# Reshaping a minibinder for an archaeal uL30-like protein

The target was the large ribosomal subunit protein uL30-like ferredoxin-like fold domain-containing protein of a Candidatus Woesearchaeota archaeon.

Target sequence, possibly a single domain: MEEAQKKKEPEKPKQAKDGKKIAVVKVRGNINITRDARKTMEMLKLIRPNQCAVIDDTQDNLGMVMKIKDYVTWGEISDDVRKELQKRRQSSGKKVISYSLNPPRKGYGRKGVKMPFSKKGALGDRKEKINDLIKRML

Starting design: GVEERKKLYEEQIEELKKFLDKIKEEGPNKLYTEKENVVLQSSENEDGVVIQIILAGEPIYYIDAENEEDAIKKFEEFIEAFIKYKNNFLKSQ

In silico complex, binder last:
Amino acid sequence: MEEAQKKKEPEKPKQAKDGKKIAVVKVRGNINITRDARKTMEMLKLIRPNQCAVIDDTQDNLGMVMKIKDYVTWGEISDDVRKELQKRRQSSGKKVISYSLNPPRKGYGRKGVKMPFSKKGALGDRKEKINDLIKRML
Amino acid sequence: GVEERKKLYEEQIEELKKFLDKIKEEGPNKLYTEKENVVLQSSENEDGVVIQIILAGEPIYYIDAENEEDAIKKFEEFIEAFIKYKNNFLKSQ
Repeated sequence: MEEAQKKKEPEKPKQAKDGKKIAVVKVRGNINITRDARKTMEMLKLIRPNQCAVIDDTQDNLGMVMKIKDYVTWGEISDDVRKELQKRRQSSGKKVISYSLNPPRKGYGRKGVKMPFSKKGALGDRKEKINDLIKRML
Repeated sequence: GVEERKKLYEEQIEELKKFLDKIKEEGPNKLYTEKENVVLQSSENEDGVVIQIILAGEPIYYIDAENEEDAIKKFEEFIEAFIKYKNNFLKSQ
């Protein structure tokens, strides 16, 4: 995780008007959620599992993501995938845009889903690989 | 204790069976149920059916199926396996 945090830092900012966007996907429900994490989920409009918030890549927003890191996966969303979301899915709110996605085909991890209770590492910063995940949820 | 855990499993199993019935009655597309200890969701598109199973105290489980009939079969198998596993766990307590 620590090594991955460095790989997609804006080394050479694009001169784009709206800057970079981060997609944050809620992987888990609110079972055992802390009060602070619940508030952050509400602010990001991440009410149900498989909802996806699209937010600006700012330090304040990354701070919010870190408060809920145990419940979400995130990364830099490409313009192509963002447009596909807008085209295919309903969104909510103008201040924070959130989409209700299908559960991901093949789950959130690379390991197959087992009928016995198995562990899956689904959380955290996926960087641009978040786009592959979102495409499986369209 | 053991009695509280047994009651939790019974509630989870009941919700799983209700969701199976819902799939059979309404089809698997855009179904969602949420209780205190159970979140279940399914969807269907051209590529097939996905059932997501979130149970308190368990990893998240996913069923990928080709169509509704396949989804029902696999979900029934999951429920049977879950019941068997939890019964064995309770006996070992």

This 93-residue minibinder, built of helices and strands, had no reliable placement on the target. All structures and binding outcomes here were computed, not measured, and may be mistaken.

## Serine 43 to arginine, tyrosine 62 to arginine

Neither binder position, on strands 2 and 4, had identifiable partners. With two arginines, the design ranked worse than the start. It remained unplaced, so contacts could not explain why.

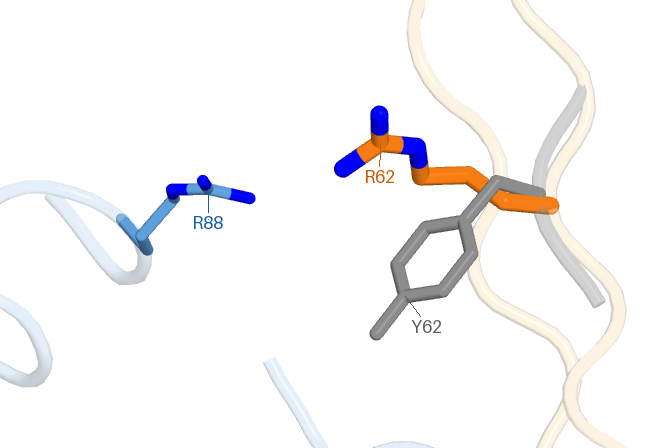
Tyrosine 62 (gray) to arginine (orange), with target Arg88 (blue) and the old binder overlaid on the new pose. In every panel, a dashed line is a polar contact in that particular model; the description keeps to bonds found in a majority of the models.

## Glutamine 52 to asparagine, phenylalanine 82 to alanine

These substitutions shortened side chains on strand 3 and helix 2, both without known contacts. The result underperformed the start in silico. Its placement stayed uncertain, and losing the aromatic ring may have loosened the binder's fold.

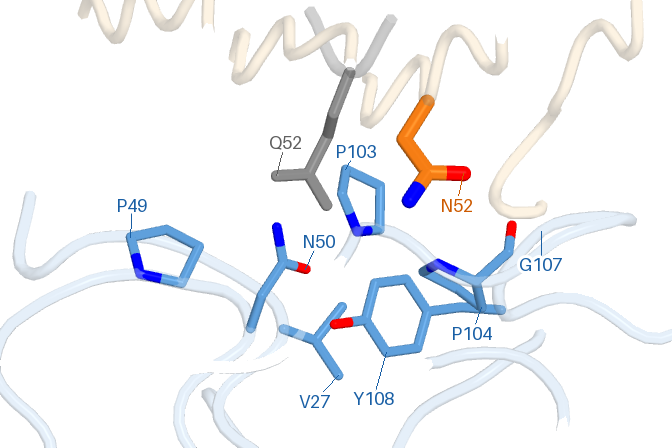
Glutamine 52 to asparagine, with target Val27, Asn50, Pro103 and Tyr108.

## Serine 43 to leucine, valine 50 to aspartate

Binder Ser43 and Val50, on strands 2 and 3, had no assignable partners. Replacing them gave a poorer predicted binder than the start. No clear interface emerged, though aspartate's low preference for strands may have mattered.

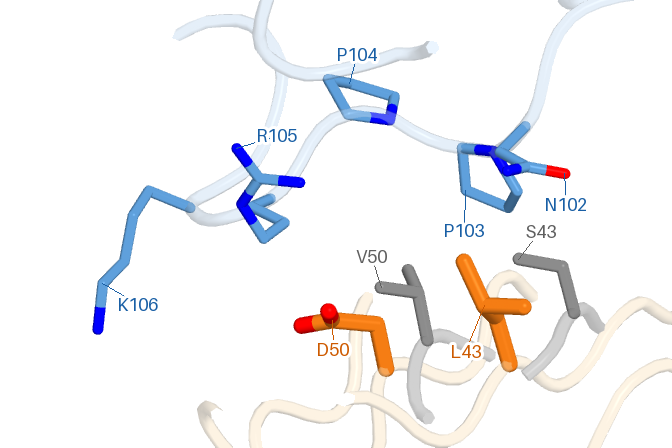
Valine 50 to aspartate and serine 43 to leucine, with target Asn102 through Lys106.

## Serine 43 to histidine, lysine 86 to leucine

Like Ser43, the binder's Lys86 on helix 2 lacked established contacts. This pair ranked worse than the starting design, leaving no trustworthy pose to interpret.

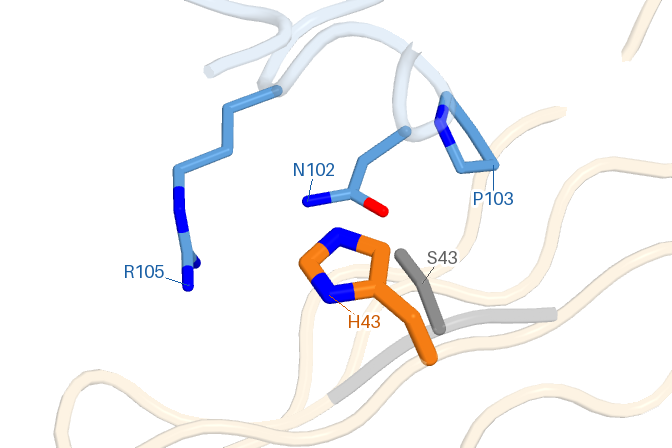
Serine 43 to histidine, with target Asn102, Pro103 and Arg105.

## Aspartate 47 to glutamate, phenylalanine 78 to tyrosine

Two conservative substitutions fell in a binder loop and helix 2, where any partners were unknown. The design ranked about level with the start and still lacked a dependable pose. Neither was kept.

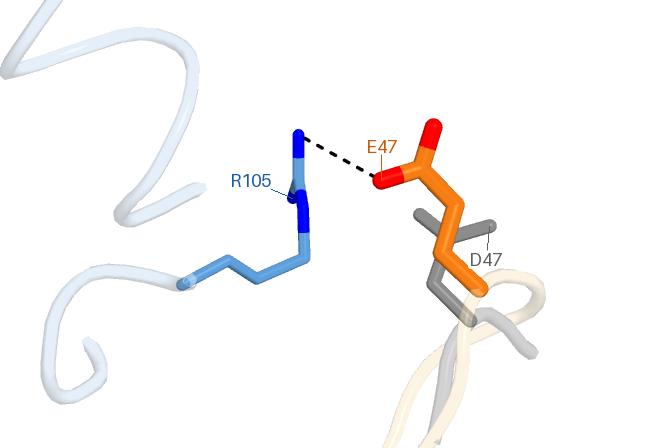
Aspartate 47 to glutamate, with target Arg105.

## Tyrosine 32 to aspartate, valine 50 to lysine

Charges replaced binder Tyr32 on strand 1 and Val50, neither with defined contacts. The design underperformed in silico, leaving the start as the running best. Its pose was too uncertain to suggest a cause.

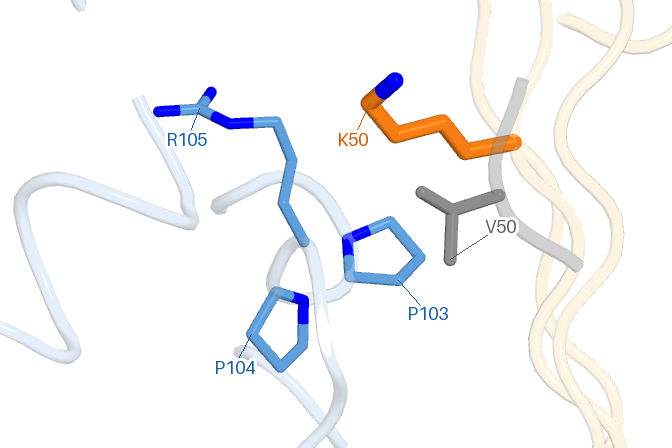
Valine 50 to lysine, with target Pro103, Pro104 and Arg105.

## Glutamine 41 to glutamate, tyrosine 85 to glutamate

Binder Gln41 on strand 2 and Tyr85 on helix 2 had no known partners. The double glutamate ranked better and became the running best.

An interface could now be read: binder Glu41 hydrogen-bonded to target Asn50 and rested against target Pro103, while binder Glu85 made no lasting contact. Extra negative charge may have suited this lysine- and arginine-rich target, but neither substitution could be credited alone.

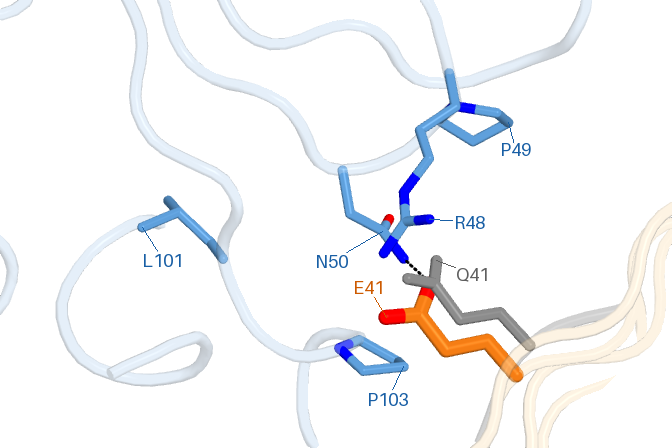
Glutamine 41 to glutamate, with target Arg48, Asn50 and Pro103.

## Asparagine 45 to tyrosine, isoleucine 54 to glutamate

Binder Asn45 on strand 2 only grazed target Leu138, and Ile54 on strand 3 lay against target Pro49. Changing both produced a far better predicted binder, the new running best.

Tyr45 nestled among target Asn102, Arg105, Arg136, Met137 and Leu138, hydrogen-bonding to the target backbone at Pro103 and Arg136. Glu54 met target Arg28 and Ile31 and bonded to the backbone of target Gly29. Binder Glu34 also gained hydrogen bonds to target Asn30, and binder Tyr32 reached target Pro49. Together, the substitutions probably anchored the sheet at two separate patches.

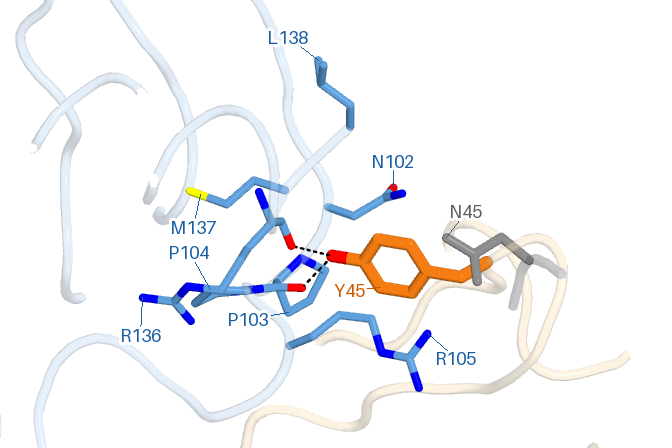
Asparagine 45 to tyrosine, with target Asn102 through Arg105 and Arg136 through Leu138.

## Tyrosine 32 to isoleucine, glutamate 36 to asparagine

Binder Tyr32 leaned on target Arg48 and Pro49, while loop residue Glu36 brushed target Ile31. The design ranked far worse than the running best.

Ile32 touched target Ile31 instead, Asn36 had no stable partner, and binder Glu34 lost part of its hold on target Asn30. The aromatic ring may have helped position strand 1.

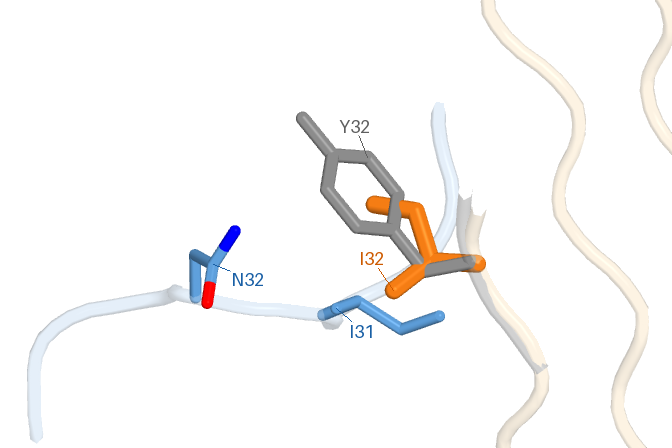
Tyrosine 32 to isoleucine, with target Ile31 and Asn32 and the old binder overlaid on the new pose.

## Valine 38 to leucine, valine 50 to isoleucine

Binder Val38 on strand 2 skimmed target Ile31, and Val50 sat against target Pro103 and Arg105. Adding one carbon to each made a far poorer predicted binder.

Both kept those contacts, but binder Tyr45, Ile60 and Tyr62 lost target Met137, Arg28 and Tyr108, respectively. The extra bulk may have shifted a closely fitted sheet.

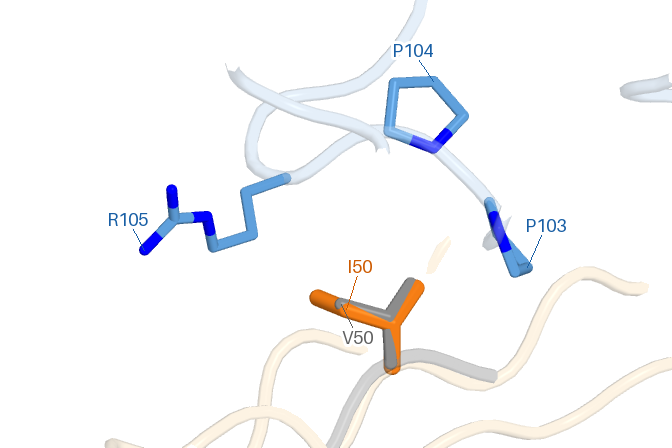
Valine 50 to isoleucine, with target Pro103, Pro104 and Arg105.

## Glutamate 41 to asparagine, aspartate 47 to asparagine

Binder Glu41 and Asp47 formed salt bridges with target Arg48 and Arg105, respectively. Neutralizing both left the ranking about the same, and the running best stood.

Asn41 made only glancing contacts, while Asn47 hydrogen-bonded to target Arg105. Neither salt bridge appeared essential.

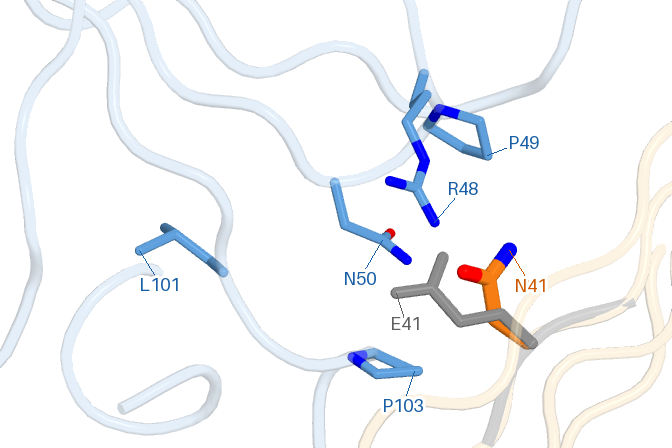
Glutamate 41 to asparagine, with target Arg48, Pro49, Asn50 and Pro103.

## Glutamate 41 to glutamine, tyrosine 62 to isoleucine

Binder Glu41 engaged target Arg48, Asn50 and Pro103, and Tyr62 covered target Pro104, Gly107 and Tyr108. This design outperformed the running best in silico and replaced it.

The restored Gln41 gave up the salt bridge but kept the other two partners, while Ile62 retained only Gly107. Binder Gln52 gained hydrogen bonds to target Tyr108 and the Val27 backbone, although packing on target Pro49 and Leu138 thinned. A smaller residue at 62 may have let Gln52 settle in, but the two substitutions were not separated.

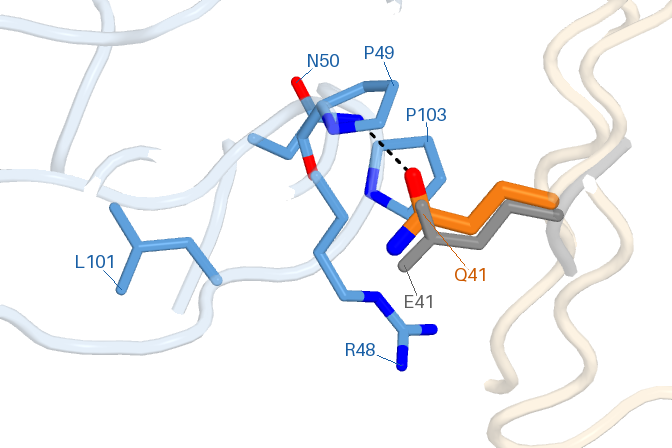
Glutamate 41 to glutamine, with target Arg48, Asn50 and Pro103.

## Valine 38 to leucine, tyrosine 45 to methionine

Binder Val38 scarcely reached target Ile31, whereas Tyr45 combined broad packing with two hydrogen bonds to the target backbone. Their replacement ranked far worse.

Met45 still touched target Asn102, Arg105 and Met137 but made neither bond, suggesting that packing alone was insufficient. Leu38, present in two poor designs, may have shared the blame.

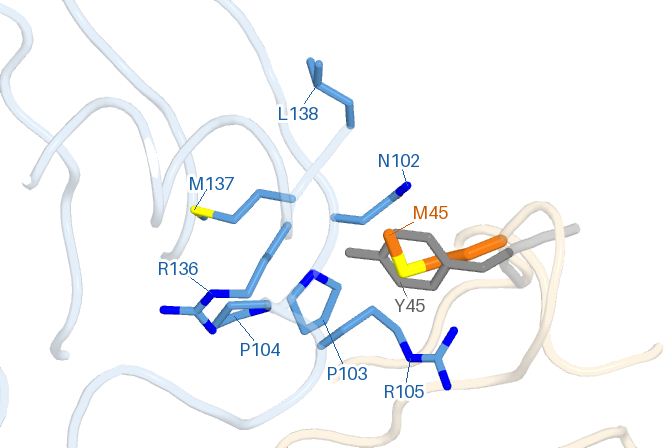
Tyrosine 45 to methionine, with target Asn102, Pro103, Arg105, Arg136 and Met137.

## Tyrosine 32 to glutamate, aspartate 64 to tryptophan

Binder Tyr32 rested on target Arg48. Asp64, on strand 4, formed a salt bridge with target Arg105 and bonded to the backbone of target Lys106. In silico, the design underperformed by a wide margin.

Trp64 kept only packing against Arg105, and binder Glu34 lost contacts with target Asn30. A new salt bridge from Glu32 to target Arg48 apparently could not compensate.

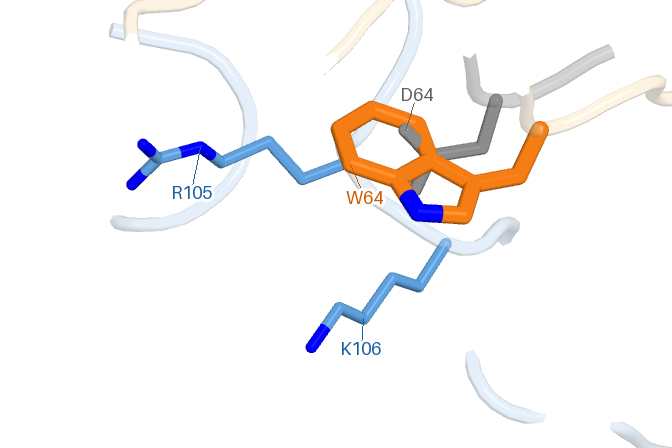
Aspartate 64 to tryptophan, with target Arg105 and Lys106.

## Valine 38 to phenylalanine, glutamate 54 to aspartate

Binder Val38 lightly touched target Ile31, while Glu54 engaged target Arg28, Gly29 and Ile31. A far poorer predicted binder resulted.

Phe38 found no consistent partner. Asp54 kept the Gly29 bond but lost its packing, and binder Glu34 let go of target Asn30. Reach, as well as charge, probably mattered at 54.

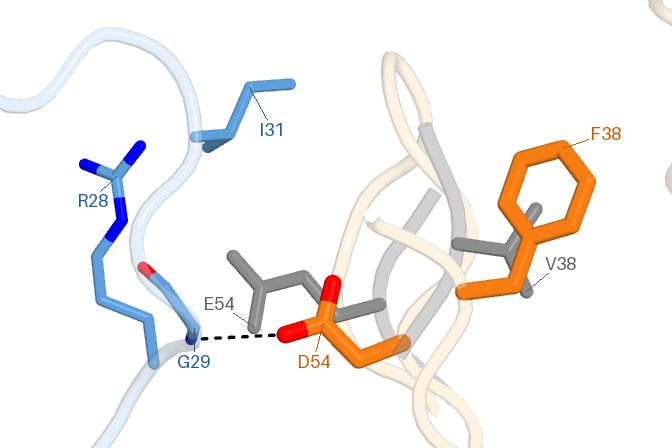
Glutamate 54 to aspartate and valine 38 to phenylalanine, with target Arg28, Gly29 and Ile31.

## Isoleucine 62 to tyrosine, phenylalanine 75 to leucine

Binder Ile62 contacted target Gly107, and Phe75 on helix 2 had no persistent target contact. The pair ranked worse than the running best.

Tyr62 regained target Pro104 and Tyr108, but binder Gln52 lost its bonds to target Val27 and Tyr108. This fitted the idea that the ring competed with Gln52, although Leu75 might also have affected the fold.

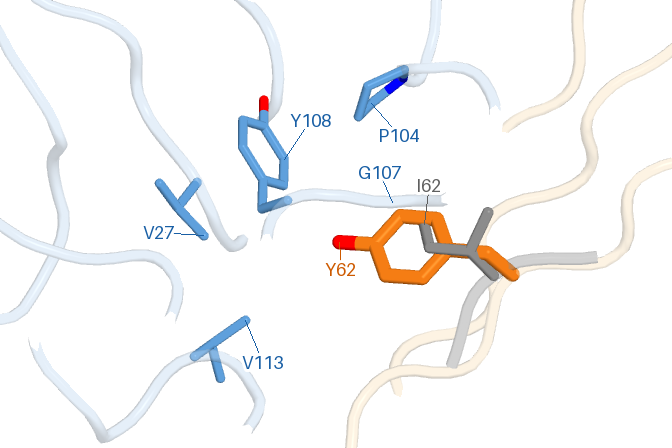
Isoleucine 62 to tyrosine, with target Val27, Pro104, Gly107 and Tyr108.

## Glutamate 54 to isoleucine, tyrosine 61 to threonine

Binder Glu54 held the target loop around Gly29, while Tyr61 on strand 4 had no regular target partner. This design fell far below the running best in silico.

Ile54 returned to target Pro49, Thr61 stayed unengaged, and binder Glu34 again lost target Asn30. Glu54 seemed to support that neighboring interaction, though Thr61 could have contributed to the drop.

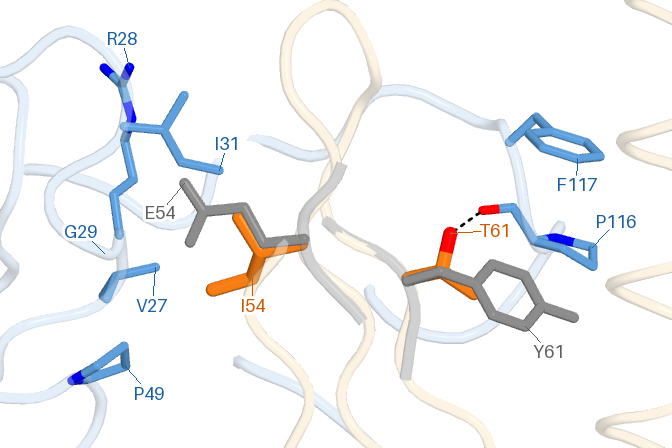
Glutamate 54 to isoleucine and tyrosine 61 to threonine, with target Arg28, Gly29, Ile31 and Pro49.

## Glutamate 34 to glutamine, glutamate 36 to methionine

Binder Glu34 on strand 1 bonded to both the backbone and side chain of target Asn30, and Glu36 just reached target Ile31. The design ranked far worse.

Gln34 merely brushed Asn30, Met36 remained peripheral, and binder Glu54 lost its packing on target Ile31. A carboxylate, with two acceptor oxygens, probably suited this loop better than an amide.

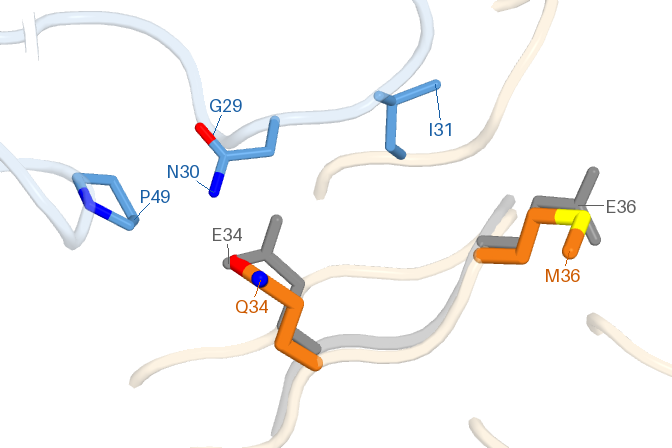
Glutamate 34 to glutamine and glutamate 36 to methionine, with target Gly29, Asn30 and Ile31.

## The final design

The overall best came from glutamate 41 to glutamine with tyrosine 62 to isoleucine. It ranked far better than the start and had a confidently predicted interface. With position 41 restored, four substitutions remained: asparagine 45 to tyrosine, isoleucine 54 to glutamate, tyrosine 62 to isoleucine and tyrosine 85 to glutamate.

Final sequence: GVEERKKLYEEQIEELKKFLDKIKEEGPNKLYTEKENVVLQSSEYEDGVVIQIELAGEPIYIIDAENEEDAIKKFEEFIEAFIKEKNNFLKSQ

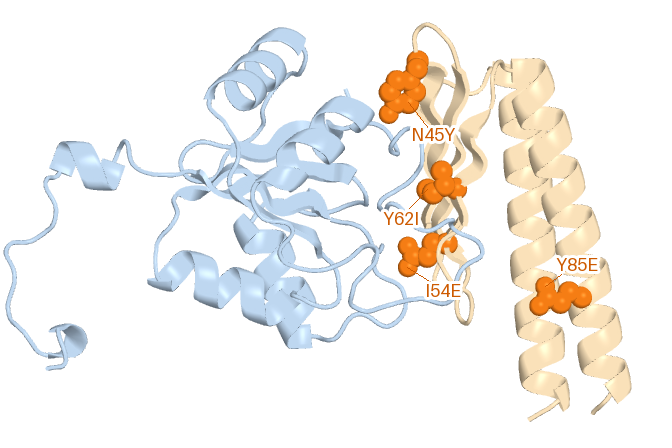
The final complex, with the target pale blue, the binder pale orange and side chains that differ from the start as orange spheres.

## What this target wants

The predictions favored a sheet whose side chains hydrogen-bonded to the target's backbone. On one side, binder Tyr45 supplied a ring for packing and a hydroxyl for target Pro103 and Arg136, while the small, acidic Asp64 engaged target Arg105 and Lys106. On the other, binder glutamates at 34 and 54 held the target loop from Arg28 to Ile31. Between them, neutral binder Gln41 and Gln52 bonded to target Asn50.

For packing, the predictions favored an aromatic residue at binder position 32, compact valines at 38 and 50, and isoleucine over tyrosine at 62. They disfavored designs that enlarged those valines, shortened Glu54, replaced Tyr45 or removed the acids at 34, 54 or 64. Salt bridges to target Arg48 looked dispensable. Because the substitutions came in pairs, each single-position preference remains an inference.